Scientist: The target is a BrnT family toxin from Mycobacteriaceae: MAMIWDTDRDEHLARHGVTIAQAEEALADPDRVVFIPDYKSKSGRSIRTIGFSSSFGDVLAVFTVQFEGDVYGLTAFRADKRDRGHYIEGGY

The starting binder is this nanobody, numbered sequentially: QLQLVESGGGLVQAGGSMRLSCAASRNISLSIVGWHRQAPGKQRELVAKILLDDTYYADSVKGRFTISRDNTKNTVYLQMNSLKVEDTAVYYCAARNLLTGENYWGQGTQVTVSS

A model of the two together, with the target as the first chain:
Amino acid sequence: MAMIWDTDRDEHLARHGVTIAQAEEALADPDRVVFIPDYKSKSGRSIRTIGFSSSFGDVLAVFTVQFEGDVYGLTAFRADKRDRGHYIEGGY
Amino acid sequence: QLQLVESGGGLVQAGGSMRLSCAASRNISLSIVGWHRQAPGKQRELVAKILLDDTYYADSVKGRFTISRDNTKNTVYLQMNSLKVEDTAVYYCAARNLLTGENYWGQGTQVTVSS
Repeated sequence: MAMIWDTDRDEHLARHGVTIAQAEEALADPDRVVFIPDYKSKSGRSIRTIGFSSSFGDVLAVFTVQFEGDVYGLTAFRADKRDRGHYIEGGY
Repeated sequence: QLQLVESGGGLVQAGGSMRLSCAASRNISLSIVGWHRQAPGKQRELVAKILLDDTYYADSVKGRFTISRDNTKNTVYLQMNSLKVEDTAVYYCAARNLLTGENYWGQGTQVTVSS
């Protein structure tokens, strides 16, 4: 199972001030909070991961979708107040 | 090695106020810092947590306690108002370094609320 970012994703994330590397740090955060599906997903297929990125210096929301055994990165941005709340509640 | 030192505990009358301080020996800006408490014969419980500017409170203290931080002093505070006898406990400062996953605890400070 592989994480796939289409060739336009680094520019897309850059509009939010985020790099692909930073999004991947958040996805790998052991303290991440995951919504399957994302509670705002129109399709019911996107996954919202709320995780800390050390190189970004803050909590990100990262959006992915699983298709035919692979995981595709969609977008990422600095977590909003609701999602930051979910992260800090995470039992620490 | 991060060290946490609590201060500000003591004896206070019910309805009174008290502020606890937790001084960190190193930068804690990228740590979840929190206060826990343990009353005699009870399990340690979370009181409040802070990460950057975001806070979380246990239901039992919402509206009465406020957690805050001063990053220039590497210090986290717990302002406790409208104190009740049930708030009597040893209060511990704790930090979780989000870069390493390591957890650190202070030695605790006693808070005693008398009626």

Colleague: All structures and binding effects here are predicted, not measured.

Scientist: In the first trial, does the Y56V, R96L variant still hold onto the target as well as the starting design?

Colleague: No, it is predicted to hold on less well, so the start remains our baseline. There, binder Y56 in CDR2 rests on target I88 and E89, while R96 in CDR3 touches target Y92 and forms a salt bridge with D31. The variant has no reliable pose, but the lost ring and the lost charge could both matter.

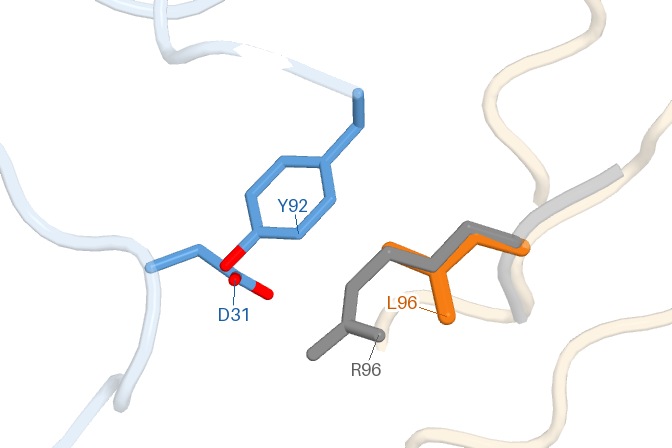
R96L overlaid on the earlier pose near target D31 and Y92, with the old side chain gray, the new one orange and target residues blue. Each close-up shows one of several predicted models, with close polar atoms joined by dashes; only those that persist from model to model count as bonds in the text.

Scientist: Is K49W with D54N better, worse or the same for binding?

Colleague: Worse, by prediction. In CDR2, K49 hydrogen-bonds to the backbone of target I88 and Y92, and D54 pairs with target R84. The variant cannot be placed confidently, but tryptophan is a bulky substitute for lysine's flexible amine, and neutral asparagine cannot form a salt bridge.

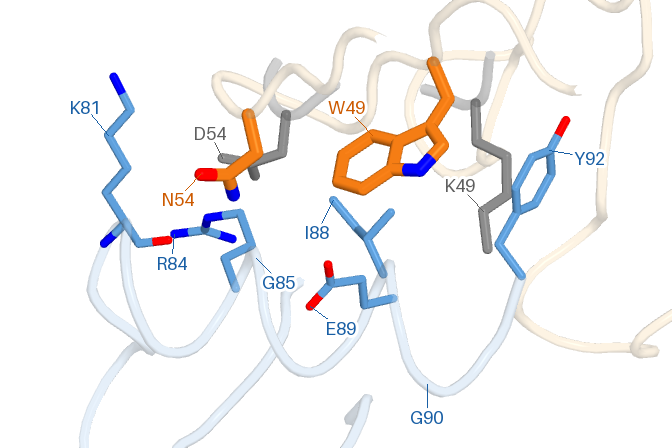
K49W and D54N near target R84, I88 and Y92.

Scientist: Does L30V with Y56N enhance binding?

Colleague: No, it reduces predicted binding. L30 in CDR1 normally leans on target F52, and binder Y56 covers part of the target helix. Both replacements are smaller and may bury less surface, though the new pose is uncertain.

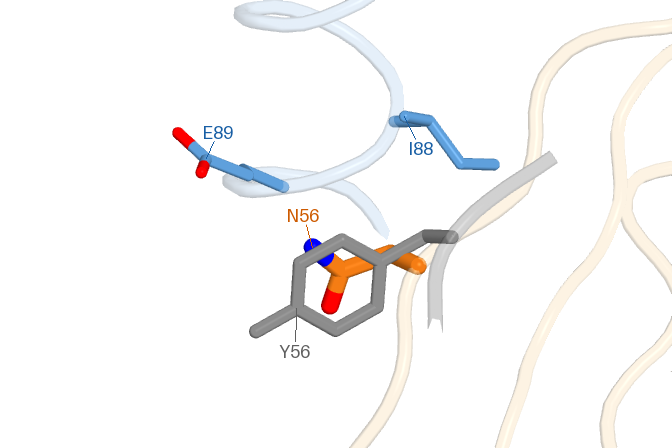
Y56N beside target I88 and E89.

Scientist: Is L52F deleterious to binding?

Colleague: No, it is predicted to be highly advantageous, and it becomes the baseline. The CDR2 leucine sits against target D58, whereas phenylalanine only grazes target F52, G57, D58 and R84. Binder L99 also gains a contact with target F52. The ring may improve the overall fit, but such light contacts don't explain so large a gain.

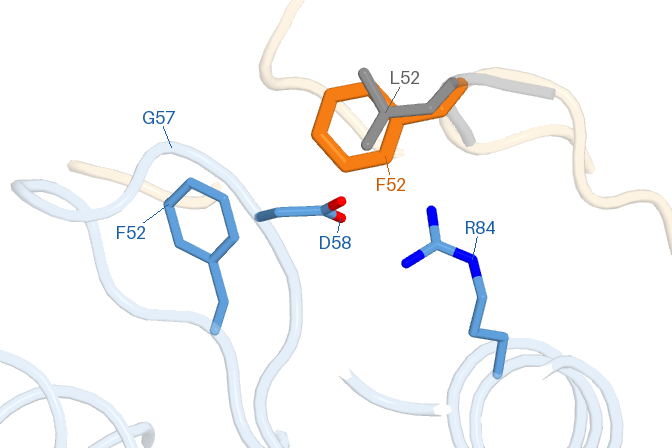
Binder L52F among target F52, G57, D58 and R84.

Scientist: Hypothetically, would L51I make this binder worse or better?

Colleague: Far worse, in the predictions, with no dependable pose. L51 in CDR2 nestles against target Y87. Isoleucine is similarly hydrophobic but branches closer to the backbone, which suggests that shape matters here.

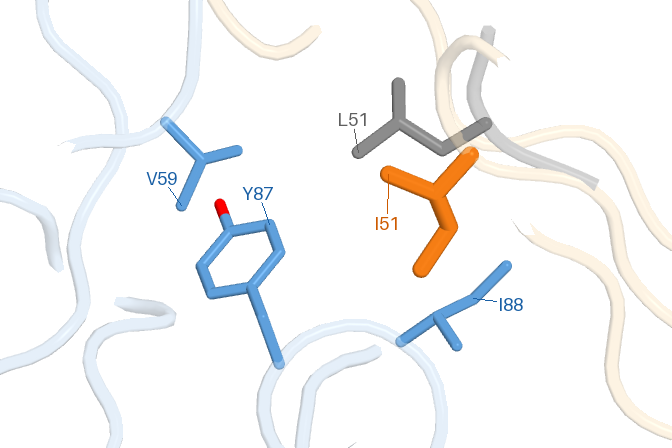
L51I overlaid on the earlier pose near target V59, Y87 and I88.

Scientist: Can you tell me whether R96M with L98M damages the interface?

Colleague: Yes, binding is expected to suffer greatly. Methionine cannot replace the salt bridge from binder R96 to target D31, and it may fit target F52 less snugly than L98 in CDR3 does. The variant has no clear placement, and neither substitution can be blamed alone.

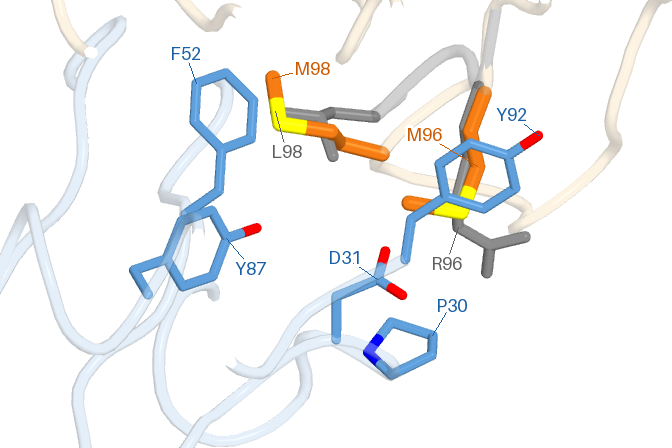
R96M and L98M overlaid on the earlier pose near target D31, F52 and Y92.

Scientist: With N97D and L99I, does the binder still hold on as well?

Colleague: Yes, and it is predicted to hold even better, so both join the baseline. In CDR3, position 97 makes no lasting target contact before or after, and both residues at 99 touch target F52 and S54. Altered packing or loop shape might help, but the contacts don't reveal the cause.

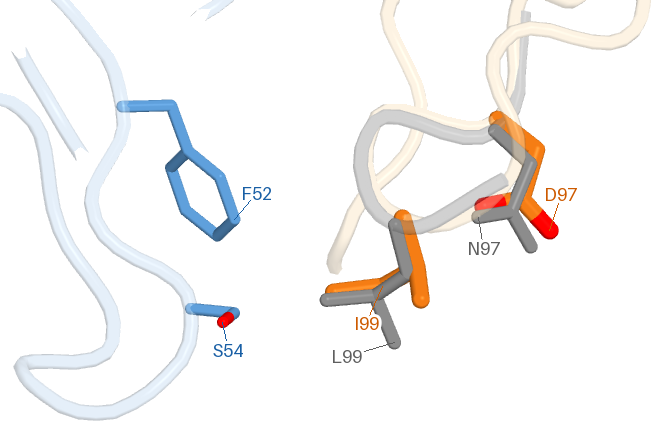
N97D and L99I with target F52 and S54.

Scientist: How does K49W with L51Y compare with that baseline?

Colleague: Its computed binding is far worse, and its pose is unresolved. It gives up the lysine that bonds to the backbone of target I88 and the leucine that meets target Y87. Two large rings may crowd this helix.

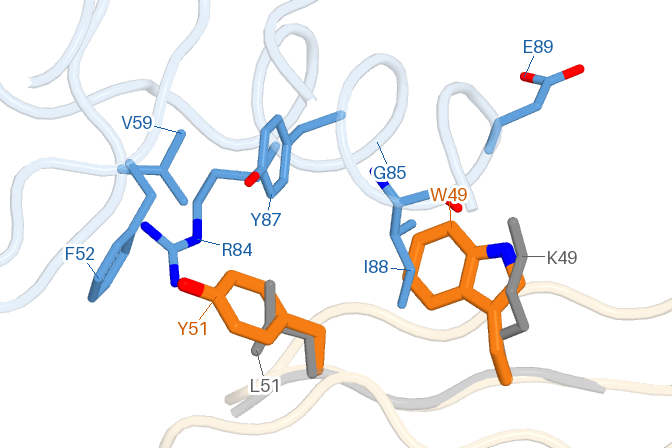
K49W and L51Y overlaid on the earlier pose near target Y87 and I88.

Scientist: Does I99G enhance binding?

Colleague: No, it reduces modelled binding. Binder I99 lies against target F52 and S54, which glycine hardly reaches. Removing the side chain probably costs packing and may loosen CDR3.

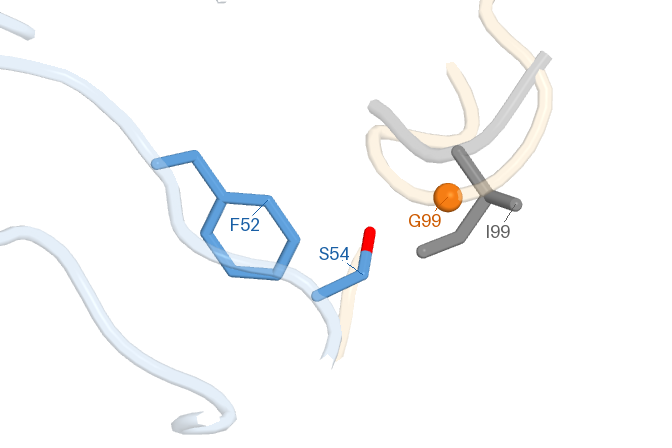
I99G beside target F52 and S54.

Scientist: Is F52L with I99L deleterious?

Colleague: Yes, it is predicted to be strongly so. Binder position 52 contacts target D58 with either side chain, but leucine at 99 loses target F52 and only brushes S54. Undoing these two substitutions together supports their value without apportioning it.

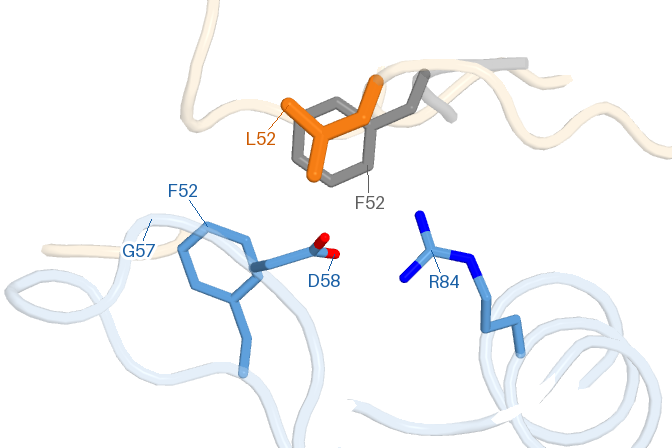
Binder F52L among target F52, G57, D58 and R84.

Scientist: Would L51Q with R96Y make binding worse or better?

Colleague: Much worse, according to the predictions, and no trustworthy pose emerges. Glutamine puts a polar group where leucine meets target Y87, and tyrosine offers no positive charge to target D31. Either could account for the drop.

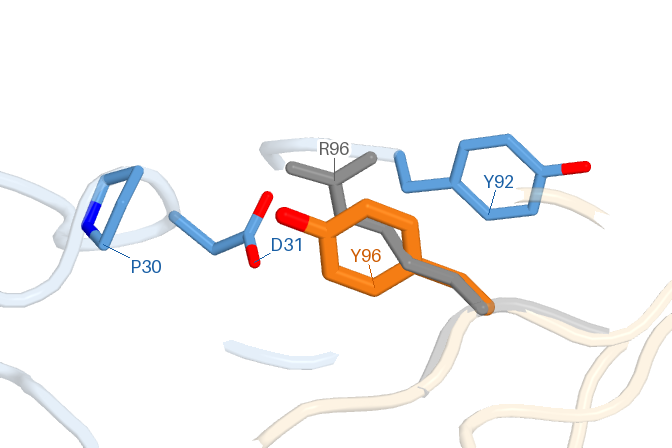
R96Y overlaid on the earlier pose near target P30, D31 and Y92.

Scientist: Does E102Q damage the interface?

Colleague: No, predicted binding holds about level, and the baseline stays. Neither side chain at this CDR3 position touches the target steadily, so its charge seems to matter little.

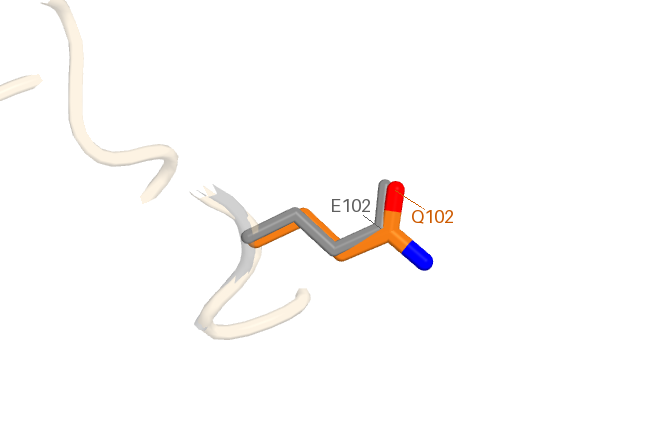
E102Q, with no target residue close enough to draw.

Scientist: Does the Y56D, N103D variant hold on as well as the baseline?

Colleague: No, it is expected to hold on far less well. In the baseline, binder Y56 covers target I88 and E89, and N103 in CDR3 touches target Y92. The new arrangement is uncertain, but aspartate at 56 could repel E89, and a charge beside Y92 may be costly to bury.

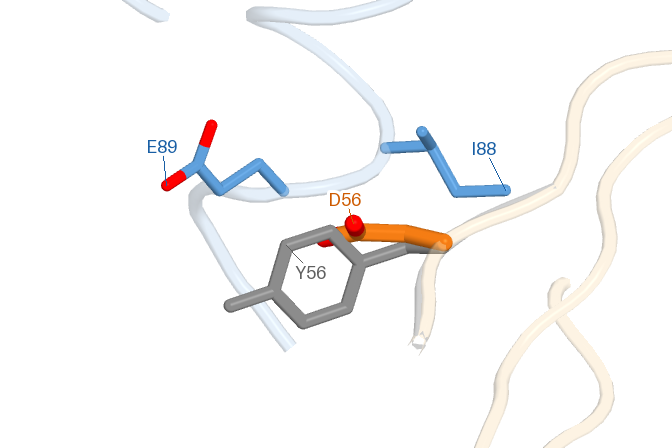
Y56D overlaid on the earlier pose near target I88 and E89.

Scientist: Is R96S with I99V better, worse or the same?

Colleague: Far worse for predicted binding, with no settled pose. Serine lacks the charge and reach that arginine brings to target D31 and Y92, while valine offers less surface to target F52 and S54. Every trial replacing R96 so far fares poorly, though always alongside another substitution.

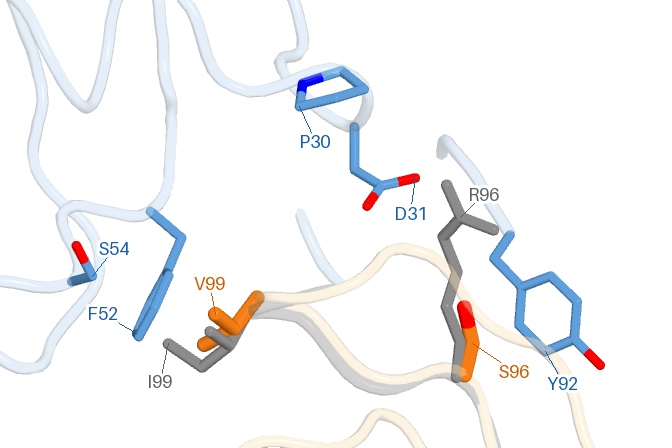
R96S and I99V overlaid on the earlier pose near target D31, F52, S54 and Y92.

Scientist: Does F52S enhance binding?

Colleague: No, it lowers computed binding. The binder's phenylalanine rests on target D58, whereas serine just skims target R84. Since leucine also trails phenylalanine, a large aromatic side chain seems to suit this spot.

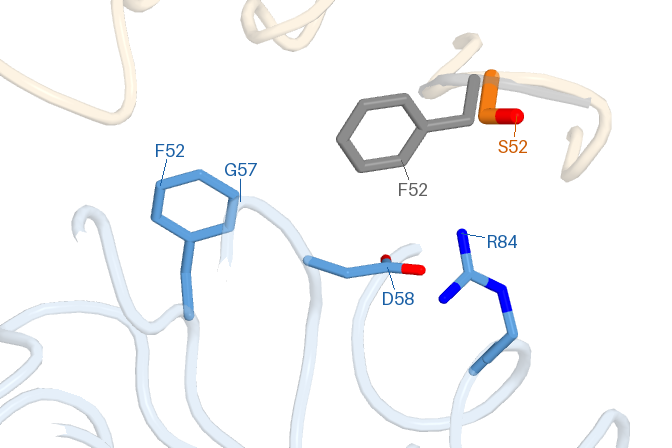
Binder F52S among target F52, G57, D58 and R84.

Scientist: Is L30Y with Y56K deleterious?

Colleague: No, it is predicted to be roughly neutral, and it is not carried forward. Binder Y30 keeps the contact with target F52 and adds G57. K56 still lies on target I88 and E89 and gains a salt bridge to E89. However, binder I99 loses target F52 and S54, so gains and losses may cancel.

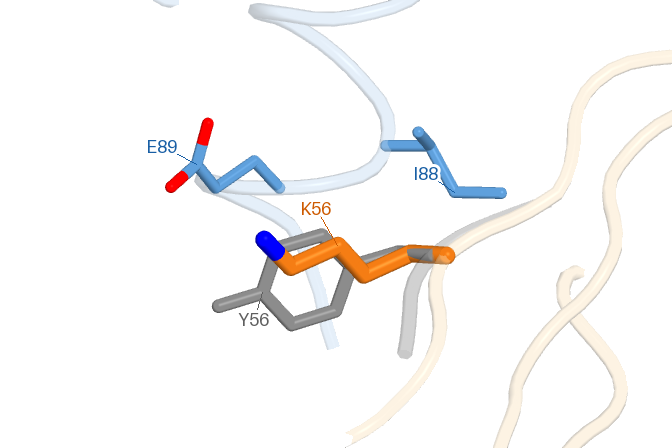
Y56K beside target I88 and E89.

Scientist: Would L30Y with E102Q make the binder worse or better?

Colleague: Better, by prediction, and both enter the baseline. Binder Y30 again spans target F52 and G57, while position 102 still has no steady contact. E102Q alone is about neutral on the same baseline, so the broader tyrosine ring is the likely source of the gain.

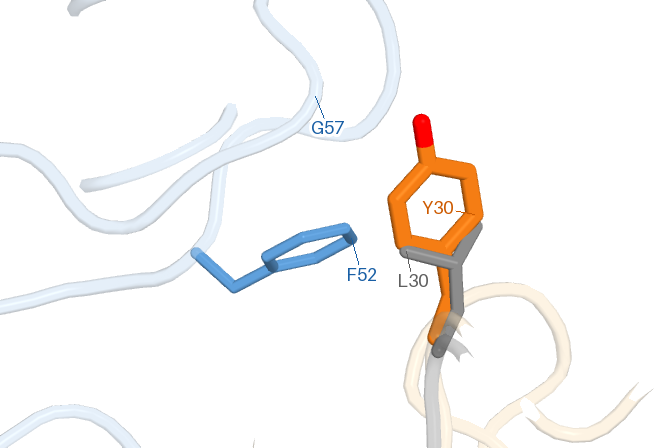
L30Y beside target F52 and G57.

Scientist: Which design is best overall?

Colleague: The one carrying L30Y, L52F, N97D, L99I and E102Q: QLQLVESGGGLVQAGGSMRLSCAASRNISYSIVGWHRQAPGKQRELVAKILFDDTYYADSVKGRFTISRDNTKNTVYLQMNSLKVEDTAVYYCAARDLITGQNYWGQGTQVTVSS

It is predicted to bind far better than the start, with moderate confidence in its interface.

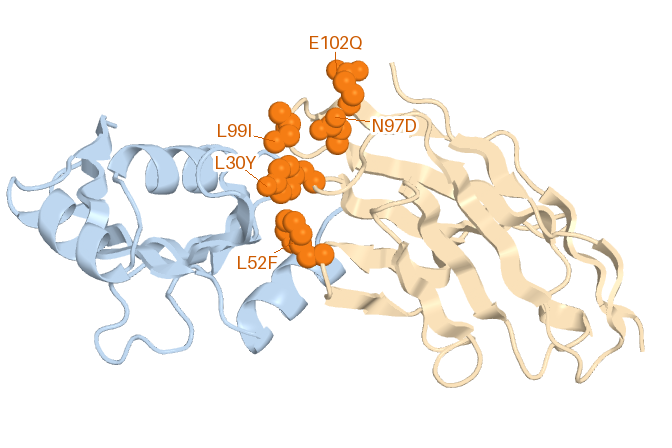
The final complex, with the target pale blue, the binder pale orange and side chains that differ from the start as orange spheres.

Scientist: What does this target want from a binder?

Colleague: The predictions favor aromatic and hydrophobic cover around target F52: tyrosine at binder position 30, phenylalanine at 52, leucine at 98 and isoleucine at 99. Along the target helix, they favor binder L51 against Y87 and a long side chain at 56 over I88 and E89, either tyrosine or possibly lysine.

They also favor keeping three charged binder residues, although the evidence comes only from paired substitutions: K49 for the target backbone around I88, D54 for target R84, and R96 for target D31. Binder positions 97 and 102 appear more tolerant. The predictions argue against shrinking 52, 56 or 99, removing those three charges, or altering L51, even to isoleucine.